# Side-chain changes in a minibinder against a bacterial DUF4242 domain-containing protein

Target: MPTFMIVRDIPGASAMTEEQASQTVAMSEGTLTAMRGEGKDIAQERSFVVGDNIFCVYNASSAELIHEHSKRTGIPLTSVREVAGEIQHDTSGY

Starting binder: QSLEERIEEAKEKIQKKYQEFAKKNANKPASKKLKKKVKKAVRKALKEAGLPELKEEAEEKIEEASKKGKNGLFLFLYNLEVMQFLNQVAAAQ

The two are predicted to dock like this:
Amino acid sequence: MPTFMIVRDIPGASAMTEEQASQTVAMSEGTLTAMRGEGKDIAQERSFVVGDNIFCVYNASSAELIHEHSKRTGIPLTSVREVAGEIQHDTSGY
Amino acid sequence: QSLEERIEEAKEKIQKKYQEFAKKNANKPASKKLKKKVKKAVRKALKEAGLPELKEEAEEKIEEASKKGKNGLFLFLYNLEVMQFLNQVAAAQ
Repeated sequence: MPTFMIVRDIPGASAMTEEQASQTVAMSEGTLTAMRGEGKDIAQERSFVVGDNIFCVYNASSAELIHEHSKRTGIPLTSVREVAGEIQHDTSGY
Repeated sequence: QSLEERIEEAKEKIQKKYQEFAKKNANKPASKKLKKKVKKAVRKALKEAGLPELKEEAEEKIEEASKKGKNGLFLFLYNLEVMQFLNQVAAAQ
């Protein structure tokens, strides 16, 4: 299944309280759950809040599902790019 | 036009206005003027979508969001809270 890197420009994102972040997560995951119930292959893998951005890694059968999620939630979508691969270091001796 | 179709139309209009406000105001200090413009835009979107009765509750969500953050975060939170409210209205059918 393809993996996508998503950038969301949200000025003030790093100032979100735990409650505000929890509300955002609930809205986002609730929508993803509904989309999966409709037979759509989409899931959040991991997200990072960095400065005024949220970087999200999603697994989805197409980029169109990423755009649908953004439309249904209203959560901003600045860019969607398919991940070409993952680079992993072996840090087992650390 | 079904309730669900009217809700989707209202959501689209409100999201478009949020994006416009975010482009113009994200890095500016919070202001009462921006809050008034947001309330006006949401009210207009609801009226045009045939949902004027939702005005008061949507404006309550906007007011609560304005207490929680700086200008850019206020814009994000108001849009999120209004979208959540409209989704709940549609789901209650």

Every structure and binding effect here is predicted by computer, not measured.

## 1. G72P

What happens when a glycine in a binder loop becomes proline?

Prediction: G72P is expected to help. Gly72 only grazes target Pro11, whereas proline packs against it, plausibly adding nonpolar contact. Elsewhere, binder Gln15 and Ala26 lose their contacts, while binder Lys70 gains one with target Ala15. This variant becomes the parent.

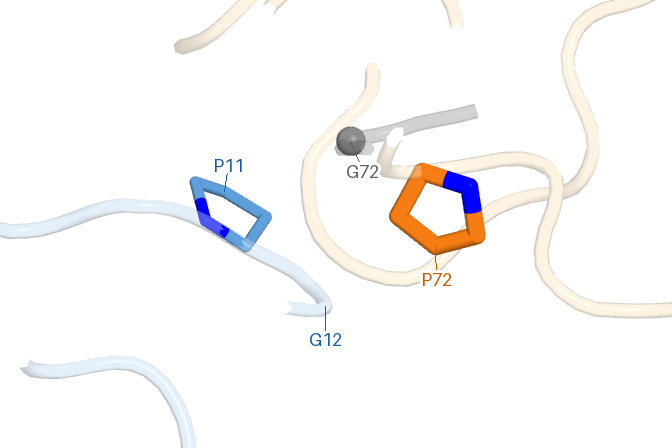
G72P beside target Pro11 and Gly12, with the old side chain gray, the new one orange and target residues blue. Throughout, dashed lines are the polar contacts of just the one model drawn; the text counts only contacts that most of the models share.

## 2. L80M

Can methionine replace leucine in the binder's fourth helix?

Prediction: Binding is reduced. Leu80 packs against target Gln23, Thr24 and Met27; methionine trades Gln23 for Ile75, and binder Glu81 loses its hydrogen bond to Gln23. Leucine's branched shape may fit better, and it stays.

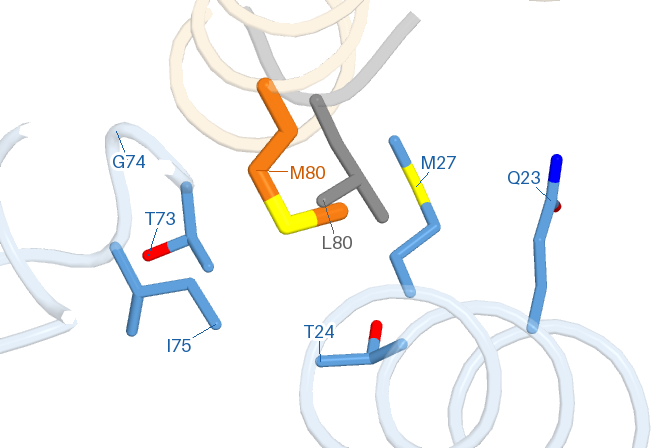
L80M with target Gln23, Thr24, Met27 and Ile75.

## 3. F76Y

What does a hydroxyl add to Phe76, on the same helix?

Prediction: Binding is essentially unchanged. Tyrosine keeps the packing against target Ile10 and Pro76, loses Ile75, and hydrogen-bonds to Thr24 instead of packing against it. Gains and losses may cancel. The parent keeps phenylalanine.

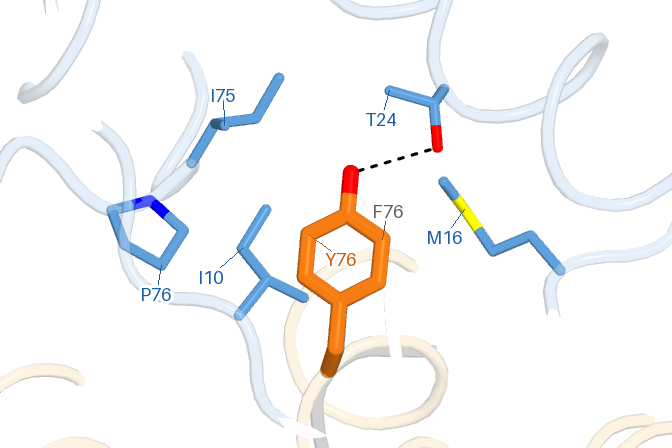
F76Y with target Ile10, Thr24, Ile75 and Pro76.

## 4. P72L

How does leucine fare at binder loop position 72?

Prediction: P72L is expected to hurt badly. Proline rests against target Pro11, but with leucine the model cannot place the binder reliably. The larger side chain may not fit, and proline remains.

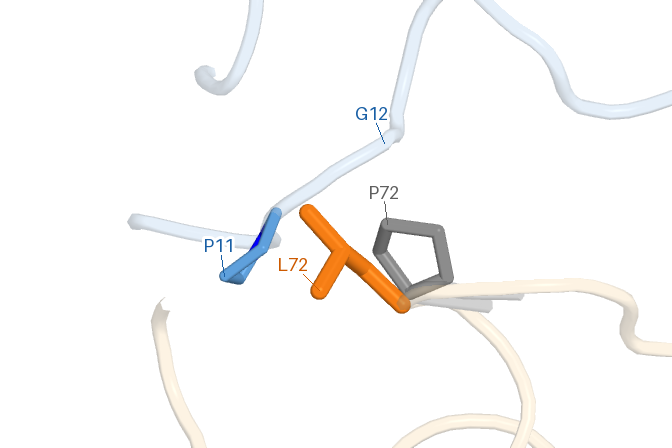
P72L beside target Pro11 and Gly12.

## 5. A65S

Does serine make a difference in the binder's third helix?

Prediction: A65S is about neutral and is not kept. Alanine and serine both just brush target Gln20, so the hydroxyl seems to have little to work with.

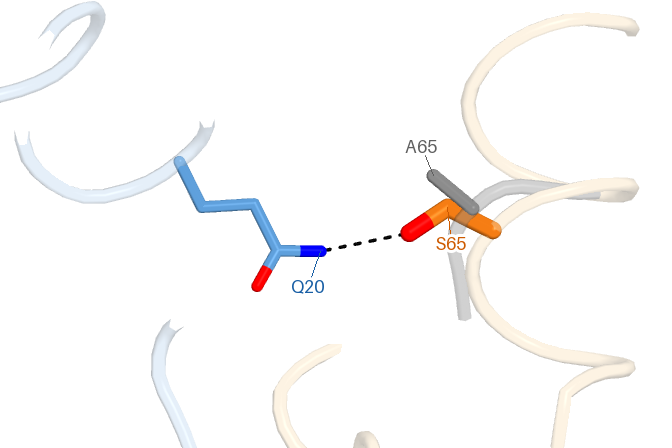
A65S near target Gln20.

## 6. P72S

And what about serine at binder position 72?

Prediction: Binding stays about level. Serine also packs against target Pro11, and binder Gln15 regains its contacts as binder Lys70 loses its own. This suggests that a small side chain matters more than proline's rigidity. The parent retains proline.

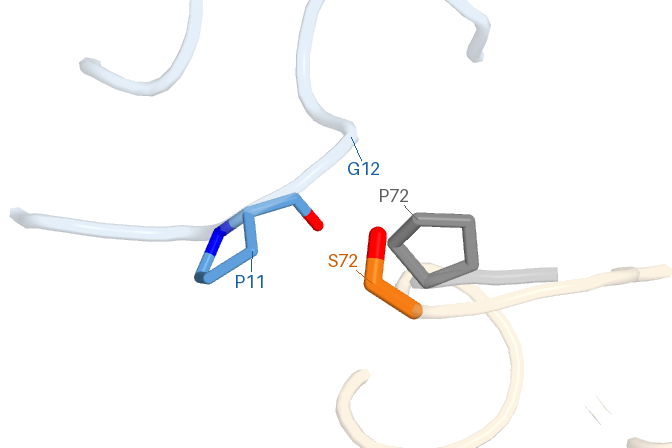
P72S beside target Pro11 and Gly12.

## 7. Y18M

Can methionine stand in for Tyr18 in the binder's first helix?

Prediction: Y18M is expected to hurt. Tyrosine packs against target Pro76, a common pairing of rings, while methionine finds no lasting contact. Binder Lys70 and Met83 each lose a contact too. Tyrosine stays.

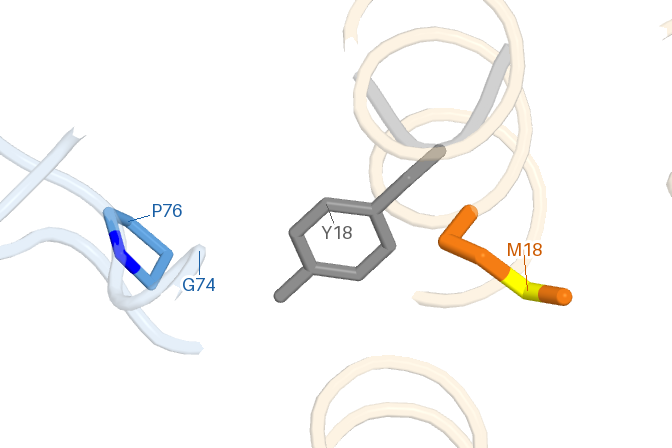
Y18M near target Gly74 and Pro76.

## 8. L73G

What follows from removing the side chain of binder loop residue Leu73?

Prediction: Binding is reduced. Leucine lies against target Gly12, Ala15 and Met16, whereas glycine merely skims Pro11. The binder shifts and its Tyr18 leaves target Pro76. New contacts elsewhere apparently cannot compensate, so the change is dropped.

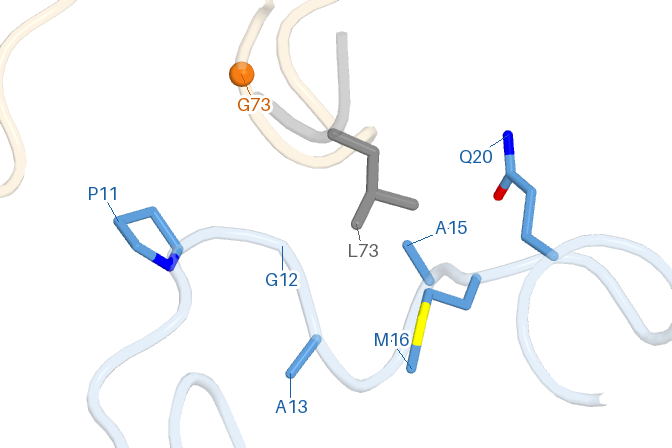
L73G with target Pro11, Gly12, Ala15 and Met16.

## 9. L80W

How does tryptophan do at binder helix position 80?

Prediction: L80W is expected to hurt severely and is set aside. Leucine's packing against target Gln23, Thr24 and Met27 gives way to an uncertain binding arrangement. The double ring is probably too bulky.

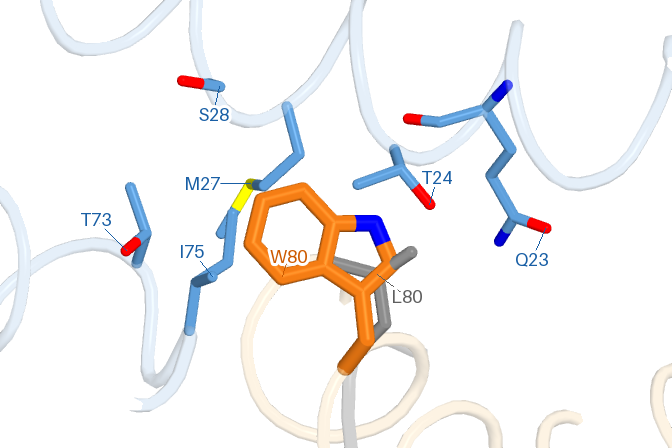
L80W laid onto the parent's pose, with target Gln23, Thr24 and Met27.

## 10. L80Y

Does tyrosine's single ring suit the same position?

Prediction: Binding is again greatly reduced, with no dependable placement of the binder. Taken with methionine and tryptophan, this suggests that the site favors leucine's compact, branched shape. Leucine remains.

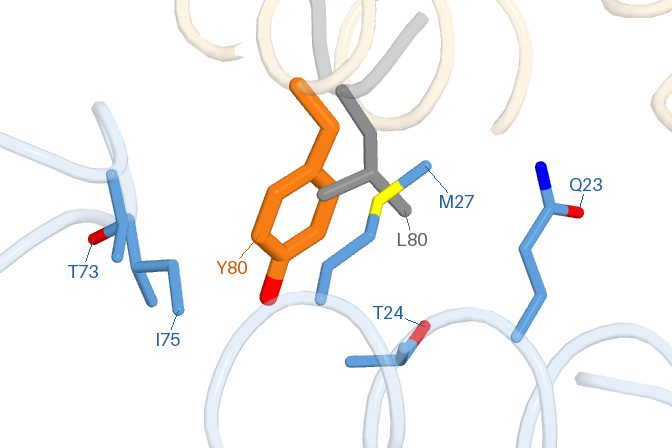
L80Y with target Gln23, Thr24 and Met27.

## 11. L77M

What does methionine do in place of Leu77, in the binder's fourth helix?

Prediction: Binding is improved. Leucine packs against target Gln20 alone; methionine keeps that contact and adds Gln23. Its longer, flexible chain can probably lie along both glutamines. This variant is the new parent.

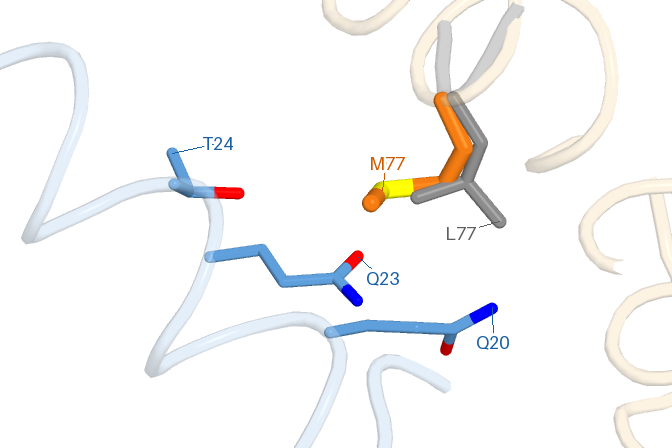
L77M with target Gln20 and Gln23.

## 12. N27G/M83F

What if binder loop residue Asn27 becomes glycine while Met83, in the fourth helix, becomes phenylalanine?

Prediction: The pair is expected to help greatly and is carried forward. Asn27 has no stable contact, while glycine lightly touches target Pro11 and Gly12. Phe83 packs against target Thr73 and Gly74, as methionine does.

Binder Gln15 and Asn71 gain hydrogen bonds to the backbone of target Gly74 and Ala15, respectively, and binder Ala22 meets target Pro11 as binder Pro72 leaves it. The interface may be settling more snugly, but neither change can be credited alone.

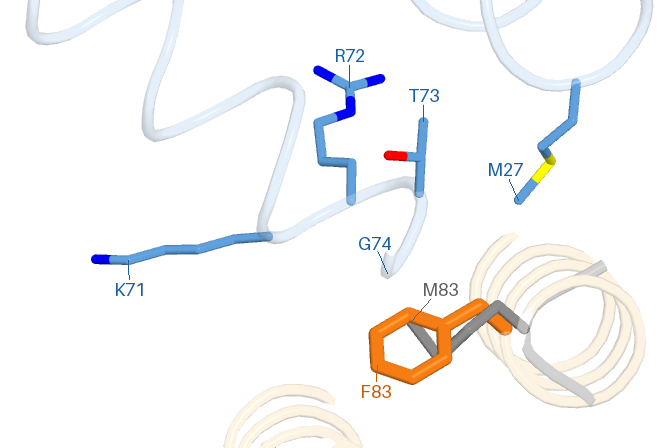
M83F with target Arg72, Thr73 and Gly74.

## 13. L73G

How does glycine at binder position 73 fare in this parent?

Prediction: Binding is sharply reduced, so leucine stays. Its packing against target Gly12, Met16 and Gln20 vanishes, as does the hydrogen bond from binder Asn71 to target Ala15. Leucine seems to anchor the loop.

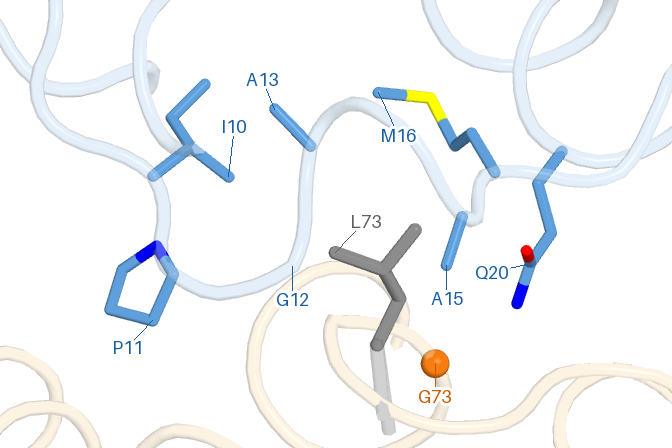
L73G with target Gly12, Met16 and Gln20.

## 14. G27D

What does aspartate bring to binder loop position 27?

Prediction: G27D is expected to hurt and is not adopted. The light touch on target Pro11 and Gly12 disappears, and binder Asn71 loses its hydrogen bond to target Gln20. Glycine may allow a closer approach or a more suitable loop shape.

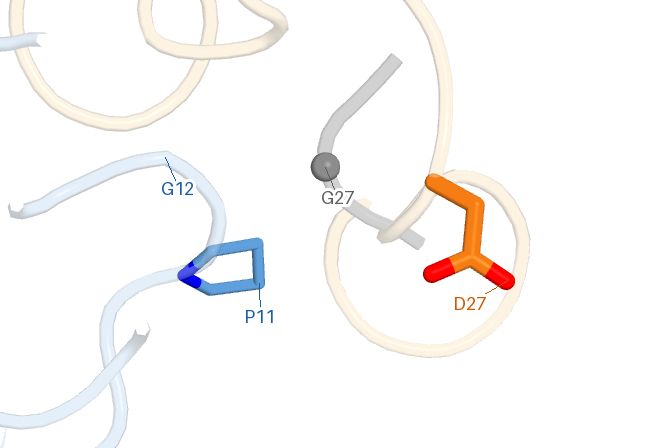
G27D near target Pro11 and Gly12.

## 15. Y18F

What happens when binder Tyr18 loses just its hydroxyl?

Prediction: Binding is strongly reduced, and tyrosine is retained. Phenylalanine loses the packing against target Pro76, and binder Gln15 and Pro72 also lose packing contacts. An aromatic ring alone seems insufficient, though the contacts do not reveal the hydroxyl's role.

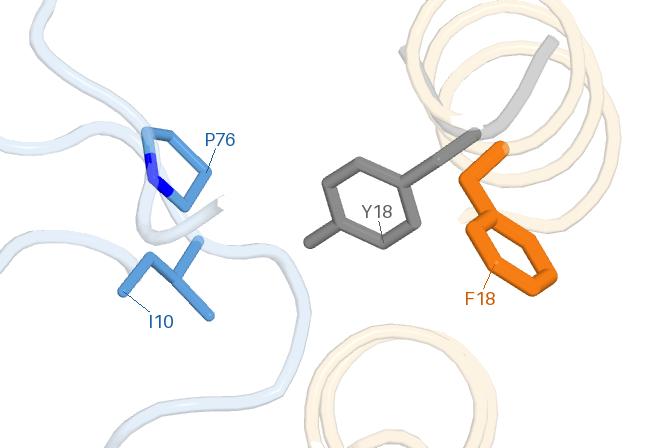
Y18F near target Ile10 and Pro76.

## 16. Y18F/F83M

What if that change is paired with methionine at binder position 83?

Prediction: The pair is expected to hurt, though less than Y18F alone, and is not kept. Phe18 again misses target Pro76, while Met83 maintains the packing against target Thr73 and Gly74. Binder Gln15 moves its hydrogen bond from the backbone of target Gly74 to that of Lys71, and binder Lys11 gains one to target Arg72. This rearrangement may cushion the loss, so phenylalanine at 83 need not beat methionine in every setting.

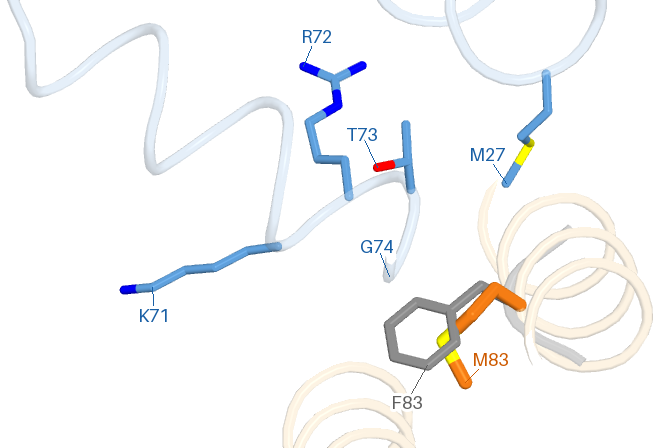
F83M with target Lys71, Arg72, Thr73 and Gly74.

## 17. F83L

How does leucine compare with phenylalanine at binder position 83?

Prediction: F83L is expected to hurt considerably, and the parent stands. Leucine touches target Thr73 but no longer Gly74. Binder Gln15 also loses Gly74, and binder Tyr18 loses target Pro76. Leucine may lack the reach that phenylalanine and methionine share.

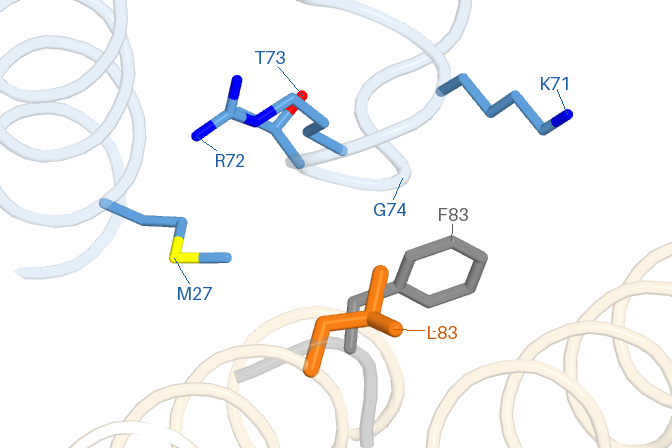
F83L with target Thr73 and Gly74.

## What this target wants from a binder

The best design is variant 12, carrying N27G/G72P/L77M/M83F. Its interface is modelled with confidence, and its predicted binding is greatly improved over the start.

Final binder: QSLEERIEEAKEKIQKKYQEFAKKNAGKPASKKLKKKVKKAVRKALKEAGLPELKEEAEEKIEEASKKGKNPLFLFMYNLEVFQFLNQVAAAQ

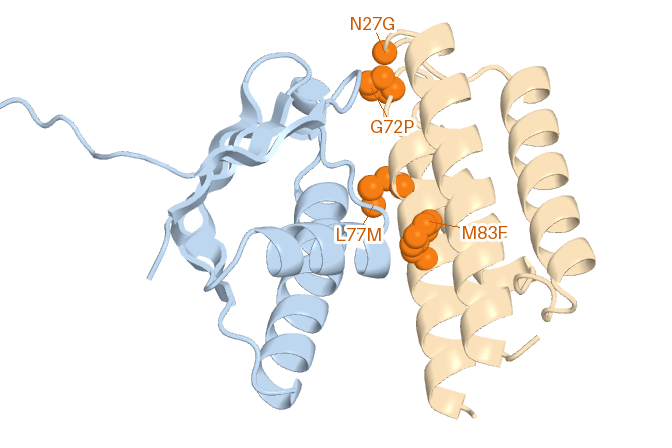
The final complex, with the target pale blue, the binder pale orange and side chains that differ from the start as orange spheres.

The predictions favor a largely nonpolar face on the binder's fourth helix: phenylalanine or tyrosine at 76 against target Ile10 and Pro76, methionine at 77 along Gln20 and Gln23, leucine at 80 against Thr24 and Met27, and a far-reaching side chain such as phenylalanine at 83 over Thr73 and Gly74. Binder Gln15, Asn71, Asn79 and Asn87 add hydrogen bonds to the target's backbone, though none is varied here.

Elsewhere on the binder, they favor tyrosine at 18 against target Pro76, leucine at 73 against target Met16, proline or serine at 72, and glycine over aspartate at 27. They argue against replacing Tyr18 with methionine or phenylalanine, removing the side chain at 73, putting leucine at 72 or 83, and putting methionine or, above all, a large aromatic ring at 80.